# A helical minibinder against a Rhodanobacteraceae host-attachment protein

The starting design is a 65-residue minibinder that rests its second and third helices on the target, a Rhodanobacteraceae "protein required for attachment to host cells" (the sequence may be one domain of it).

Target: MSNTWILVADAARARLFELTRKGADPAEIACYSYPEGRSPGREQDHGRLPRVQESNSPSRHAIEPRTSLRDKHAHRFADTLSAVVQQGRQDGCYDKLILMGPPRFLGVLHDSLDEQTAARVVGEVRNDLLTLTPAQLRTHLPA

Starting design: NEEAKKLFQEFLDIFENLDIKEAMILQLRDRRKFKKKGLYDEEISEKFQEELEKVQEREAKRRKQ

Structure prediction before any mutation:
Amino acid sequence: MSNTWILVADAARARLFELTRKGADPAEIACYSYPEGRSPGREQDHGRLPRVQESNSPSRHAIEPRTSLRDKHAHRFADTLSAVVQQGRQDGCYDKLILMGPPRFLGVLHDSLDEQTAARVVGEVRNDLLTLTPAQLRTHLPA
Amino acid sequence: NEEAKKLFQEFLDIFENLDIKEAMILQLRDRRKFKKKGLYDEEISEKFQEELEKVQEREAKRRKQ
Repeated sequence: MSNTWILVADAARARLFELTRKGADPAEIACYSYPEGRSPGREQDHGRLPRVQESNSPSRHAIEPRTSLRDKHAHRFADTLSAVVQQGRQDGCYDKLILMGPPRFLGVLHDSLDEQTAARVVGEVRNDLLTLTPAQLRTHLPA
Repeated sequence: NEEAKKLFQEFLDIFENLDIKEAMILQLRDRRKFKKKGLYDEEISEKFQEELEKVQEREAKRRKQ
């Protein structure tokens, strides 16, 4: 019988599910957090920026070194998640993999997978589904 | 359960020296081991999550250096 792992993730959080029978609800087997991946803390700049534009808009022509930091954290989290699913494959825990999450993060995650693990991906849902119940997740699985 | 406590203590002894990547991998392997022995329950699951969070915070603090 085949086992399917479902990784639902964005840059700051992931939930890993196991599905042992098509049509059953997936079982959550792990939940991970990566707080640095949310944002560098878009706290108000209480002395860094002039008062001219204090809403959350970045300056359009200003240098933005924090976007590079956010990309670094997303890549680090994706590398961590890819290592987990790669080891699961090596351990024989699943033979099919489904990825769910925002398109940008799924791209980083997919680029982090080795070829053998990437070959196990049978579906992708390019949407943020982290808040769904297992029953709701089941409705998003490929037929 | 006595066997579950012993297995979890072995996990903890190793876990303290792992980075987050290694800790996540170990947690899933030990979860599988606990399930095969019929020892996995919600208490054990919560303890694994607590320990993962500690490693996560330790690594986040180190990265601010």

On binder helix 2, Met24, Ile25 and Leu28 cover a largely hydrophobic patch that includes target Trp5, Leu16, Ile29, Tyr32 and Val84, while binder Arg29 and Arg32 reach target Asp91. Helix 3 follows the target strand around Cys31 toward Glu36.

All structures and effects described here are predictions from a model, and none has been checked by experiment. Each variant adds one mutation to the current lead, the best design so far, and only improvements are carried forward.

## A60Y

Binder Ala60, on helix 3, only grazes target Glu36 and is changed to tyrosine. The variant is predicted to bind more tightly and becomes the current lead. Tyr60 lies against target Pro35 and Glu36, so the ring probably covers surface that a methyl group cannot reach.

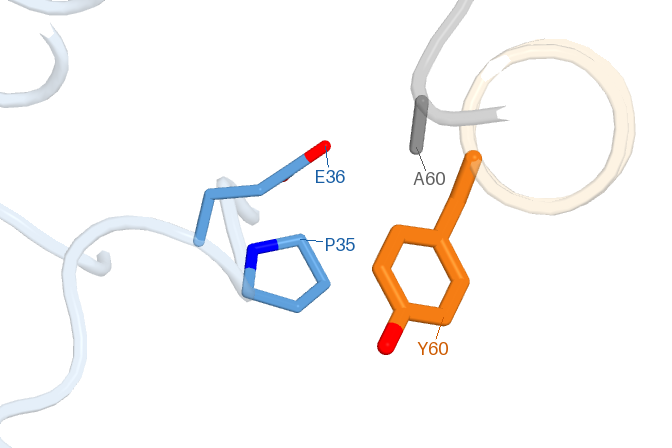
A60Y beside target Pro35 and Glu36, with the old side chain in gray, the new one in orange and target residues in blue. Each close-up shows one of several predicted models, with close polar atoms joined by dashes; the text follows the consensus of the predictions, so the two can differ.

## Q56T

Threonine replaces binder Gln56, which touches target Tyr32 and Ser33 and hydrogen-bonds to the Ser33 backbone. Predicted affinity is lower. Thr56 meets only target Pro35, and it is likely too short to make the backbone hydrogen bond.

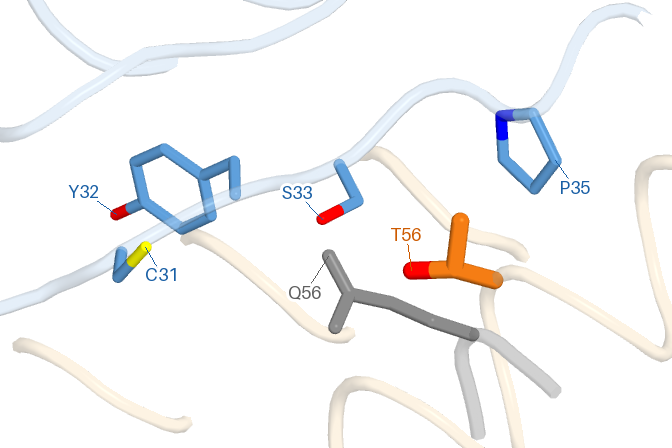
Q56T with target Cys31, Tyr32, Ser33 and Pro35.

## L52F

Binder Leu52, which leans on target Tyr32 from helix 3, becomes phenylalanine. The mutation is predicted to be strongly deleterious. The variant cannot be placed reliably on the target, so its contacts are unknown. A rigid ring may be too bulky for this space.

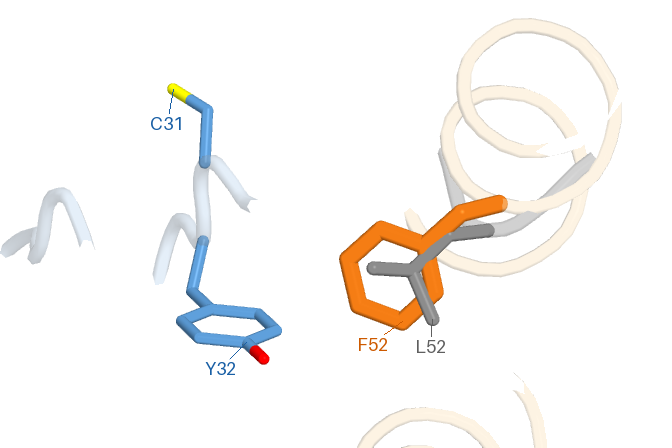
L52F near target Cys31 and Tyr32.

## Q56I

Isoleucine takes the place of binder Gln56, the contact for target Tyr32 and the Ser33 backbone. This variant is predicted to bind more weakly. Like threonine, isoleucine trades those contacts for target Pro35, and the salt bridge from binder Arg63 to target Glu36 also disappears. Nonpolar contact seems a poor substitute for hydrogen bonding to the strand.

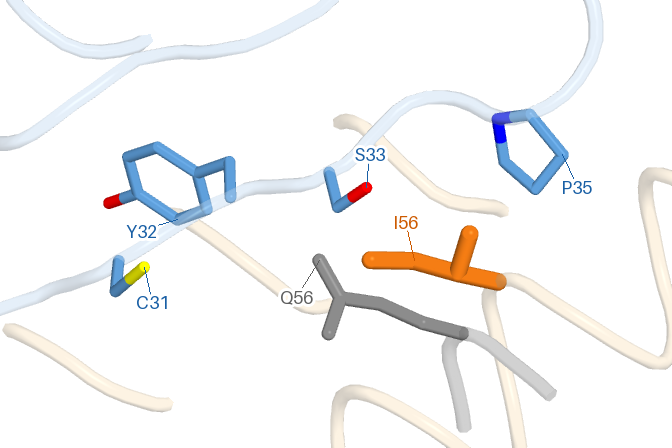
Q56I with target Cys31, Tyr32, Ser33 and Pro35.

## R31Y

In the current lead, binder Arg31 on helix 2 forms a salt bridge with target Glu18 and rests on Ile29. Changing it to tyrosine is predicted to diminish binding greatly. Tyr31 still touches Ile29 but offers Glu18 only a neutral hydrogen bond, and binder Gln49 loses its bond to the target Cys31 backbone. The missing charge is the likely cause.

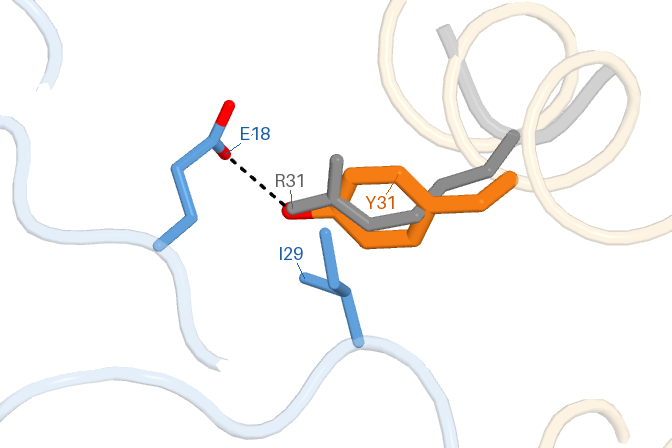
R31Y beside target Glu18 and Ile29.

## K64N

Binder Lys64, near the end of helix 3, has no lasting contact with the target and is mutated to asparagine. The change is predicted to be beneficial and joins A60Y in the current lead. Asn64 hydrogen-bonds to target Glu36, and binder Arg63 gains contact with target Tyr34. The short amide may settle against the carboxylate more readily than a flexible lysine.

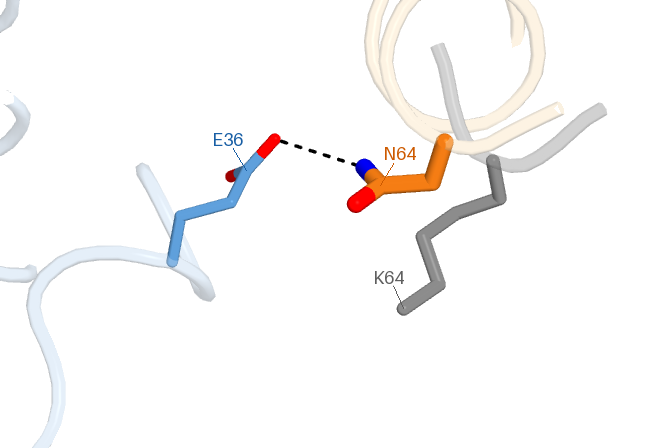
K64N with target Glu36.

## K21F

On helix 2, binder Lys21 sits against target Ala83 and is swapped for phenylalanine. The variant is predicted to bind far worse. No dependable bound arrangement emerges, so contacts cannot explain the result. Possibly the target helix accommodates a flexible chain here more easily than a ring.

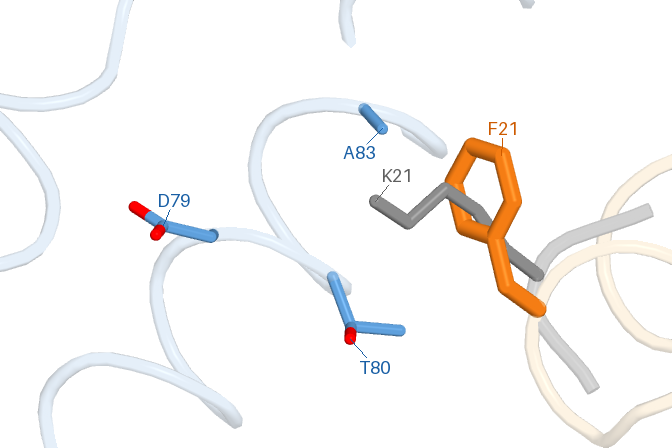
K21F near target Asp79, Thr80 and Ala83.

## E53Q

Glutamine replaces binder Glu53, a helix 3 residue with no persistent target partner. Predicted affinity is lower. Gln53 has no such partner either, and the contacts leave the difference unexplained.

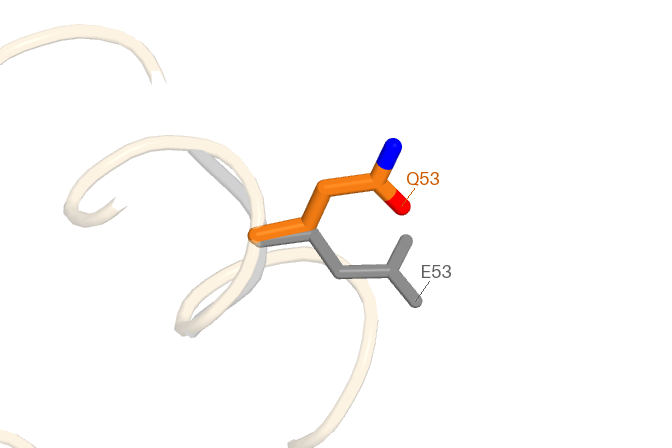
E53Q, with no target residue near enough to be drawn.

## Q56I

With Asn64 now present, isoleucine is substituted for binder Gln56, which touches target Tyr32 and bonds to the Ser33 backbone. The variant is predicted to bind much more weakly. Ile56 again reaches only target Pro35. Elsewhere, binder Gln27 loses its bond to the target Ile29 backbone, Lys35 its salt bridge with target Glu18, and Arg63 its contact with target Tyr34. This suggests that the glutamine helps seat the whole binder.

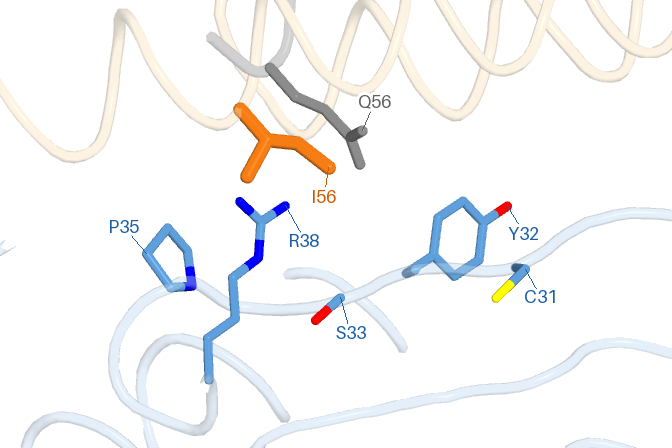
Q56I with target Cys31, Tyr32, Ser33, Pro35 and Arg38.

## R31Y

Binder Arg31, still paired with target Glu18 and touching Ile29, is changed to tyrosine in the lead carrying A60Y and K64N. Predicted affinity is far lower. Tyr31 contacts both target residues and hydrogen-bonds to Glu18, which apparently does not make up for the salt bridge.

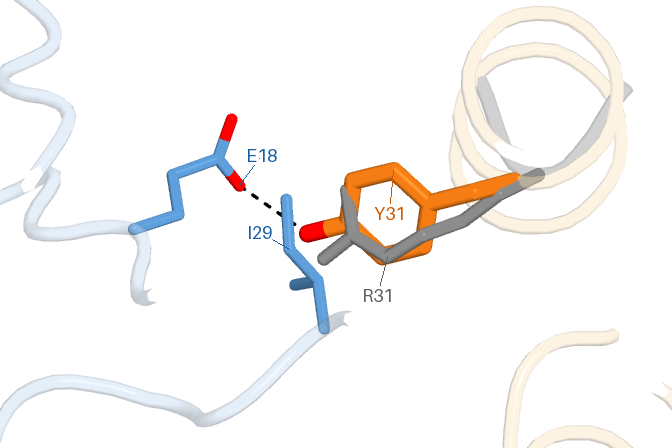
R31Y with target Glu18 and Ile29.

## Q49L

Binder Gln49 on helix 3 touches target Cys31 and hydrogen-bonds to its backbone. Leucine here is predicted to boost binding, and it is added to the current lead. Leu49 nestles against target Ile29 and Ala30, binder Leu52 also reaches Ala30, and binder Gln56 takes over the bond to the Cys31 backbone. The design thus seems to gain hydrophobic contact while keeping the strand's backbone paired.

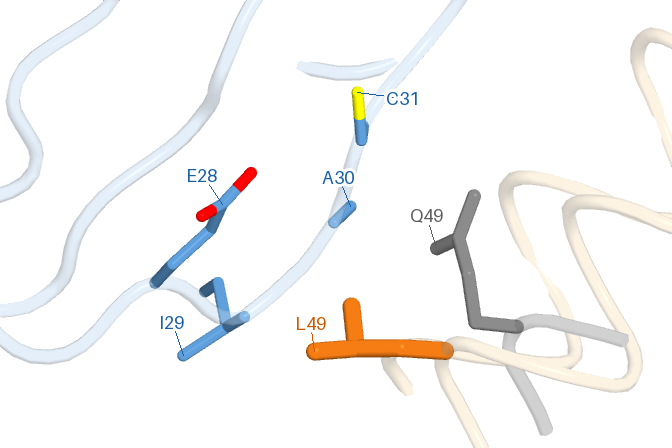
Q49L along target Glu28, Ile29, Ala30 and Cys31.

## S45Y

Binder Ser45, which just brushes target Glu28 from helix 3, becomes tyrosine. The mutation is predicted to be highly deleterious. Tyr45 touches target Ile29 and bonds to its backbone, but binder Arg29, Arg32 and Leu52 lose contacts with target Asp91, Gly92 and Ala30, respectively. The large ring may lever the binder out of position.

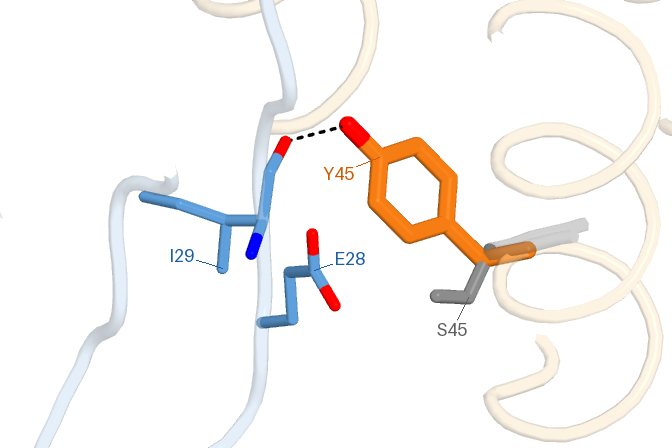
S45Y beside target Glu28 and Ile29.

## R31Y

In the lead that includes Leu49, tyrosine replaces binder Arg31, the partner of target Glu18 and Ile29. The variant is predicted to bind much worse. A hydrogen bond again stands in for the salt bridge, and binder Arg29 and Arg32 lose contacts with target Asp91 and Gly92. The same result in three backgrounds points to a need for positive charge beside Glu18.

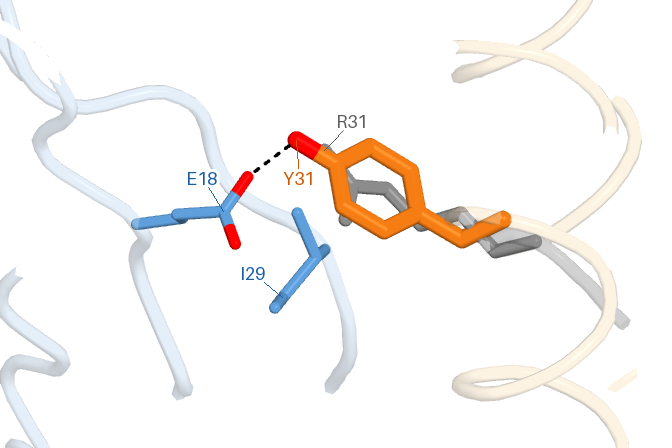
R31Y next to target Glu18 and Ile29.

## L49S

Binder Leu49, lying on target Ile29 and Ala30, is mutated to serine. This is predicted to diminish binding sharply. Ser49 holds no stable contact, and binder Leu52 comes away from Ala30. Serine presumably offers neither leucine's nonpolar surface nor glutamine's reach.

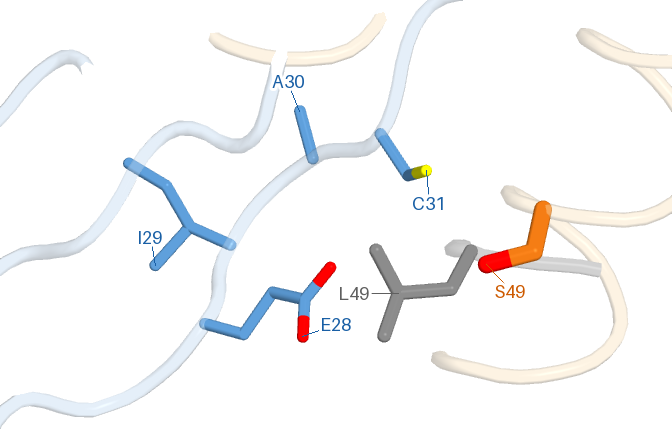
L49S along target Glu28, Ile29, Ala30 and Cys31.

## L52V

Valine replaces binder Leu52, which now spans target Ala30 and Tyr32. Predicted affinity is much lower. The shorter Val52 keeps only Tyr32. Together with L52F, this suggests a site closely matched to leucine's size and shape.

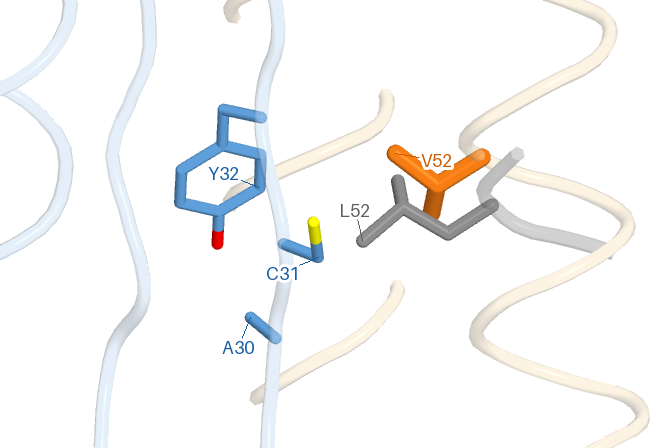
L52V with target Ala30, Cys31 and Tyr32.

## R63K

Binder Arg63, salt-bridged to target Glu36, becomes lysine. The variant is predicted to bind far more weakly. The bridge is gone, and Lys63 sits near the like charge of target Arg76. Arginine's longer reach and broad guanidinium group probably matter as well as its charge.

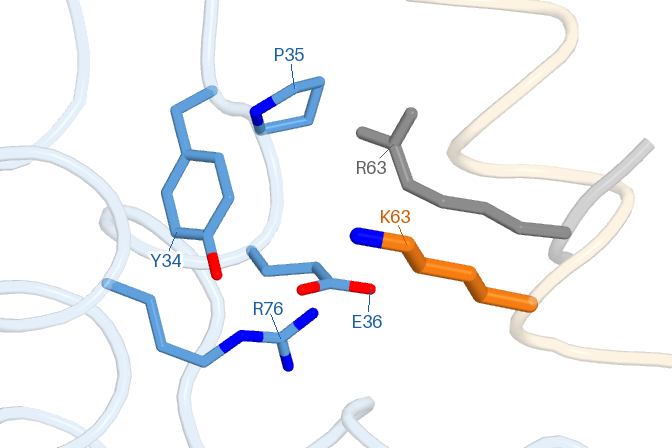
R63K among target Tyr34, Pro35, Glu36 and Arg76.

## L28R

Binder Leu28 fits against target Trp5, Leu16 and Ile29. Arginine in its place is predicted to be severely deleterious. The modelled complex is too uncertain to read contacts from, but burying a charge among these nonpolar side chains would likely be costly.

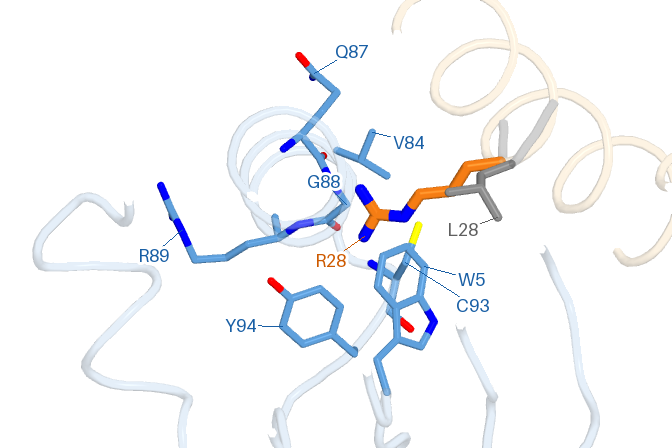
L28R laid onto the earlier design's pose, with target Trp5, Val84, Gln87, Cys93 and Tyr94 among the residues drawn.

## R32L

Leucine is substituted for binder Arg32, which hydrogen-bonds to the backbone of target Asp91 and Gly92 and touches Cys93. The variant is predicted to bind far worse. Leu32 only skims Asp91 and Cys93, and binder Arg29 stops packing against target Gln87 and Asp91. Backbone carbonyls at the end of a helix favor hydrogen-bond donors, which may be why a nonpolar side chain suits this spot poorly.

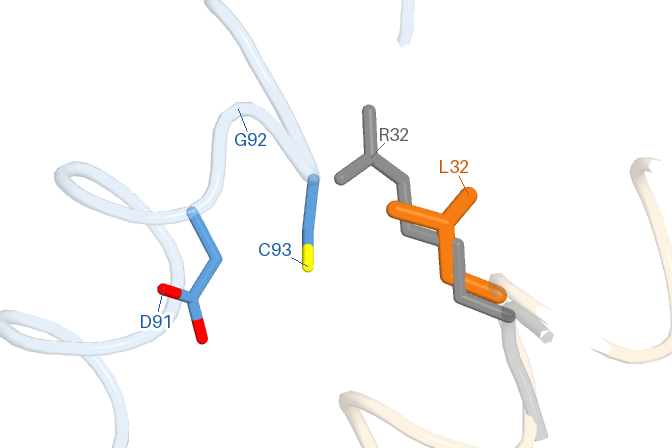
R32L beside target Asp91, Gly92 and Cys93.

## M24S

Binder Met24, tucked among target Tyr32, Thr80 and Val84, is changed to serine. The mutation is predicted to diminish binding greatly. Ser24 touches and hydrogen-bonds to Tyr32 but misses the other two, while binder Ile25 and Leu28 lose target Val84 and Leu16, respectively. Removing the long side chain probably loosens the hydrophobic center of the interface.

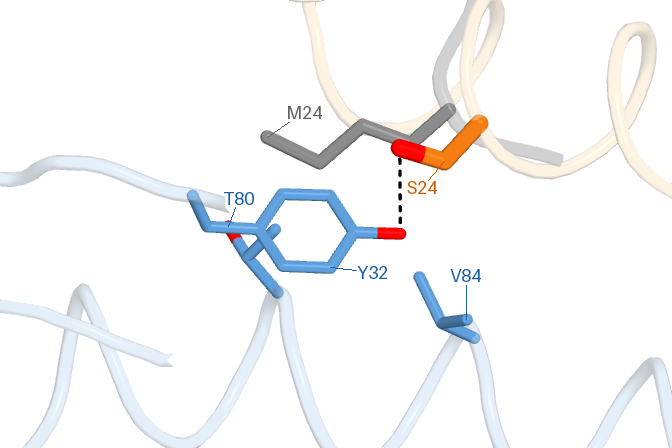
M24S with target Tyr32, Thr80 and Val84.

## The resulting design

The best design carries Q49L, A60Y and K64N, all on helix 3. It is predicted to bind much more tightly than the starting design, and its interface is modelled with confidence.

Final design: NEEAKKLFQEFLDIFENLDIKEAMILQLRDRRKFKKKGLYDEEISEKFLEELEKVQEREYKRRNQ

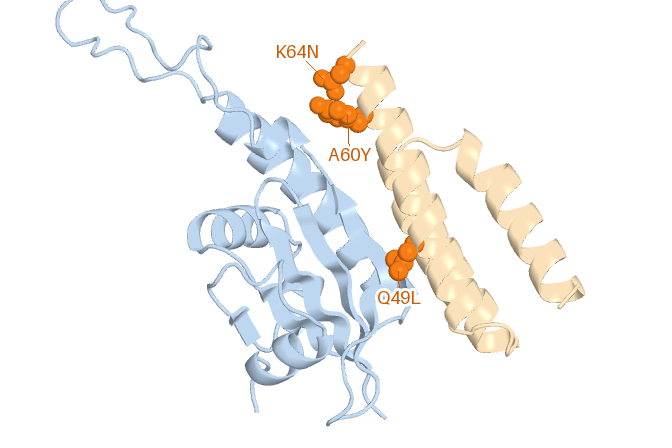
The whole final complex, with the target in pale blue, the binder in pale orange and the side chains that differ from the start as orange spheres.

## What this target wants from a binder

The predictions favor a well-fitted hydrophobic center. Binder Met24, Ile25 and Leu28 cover the patch between the target's strands and its Val84 helix, Leu49 and Leu52 follow target Ile29 to Tyr32, and an aromatic ring at position 60 covers target Pro35.

Around that center, they favor polar side chains with the reach to meet specific partners. Binder Arg29 pairs with target Asp91, Arg31 and Lys35 with target Glu18, and Arg63 and Asn64 with target Glu36. The target's backbone is also a partner, at Asp91 and Gly92 for binder Arg32 and at Cys31 and Ser33 for binder Gln56.

They disfavor serine at binder positions 24 and 49, arginine at 28, larger or smaller substitutes for Leu52, β-branched residues at 56, and aromatic rings at 21, 31 and 45. Arg32 and Arg63 are best kept, as is Glu53 despite its lack of a steady partner. A new contact tends to help predicted binding only when the existing interface stays largely intact.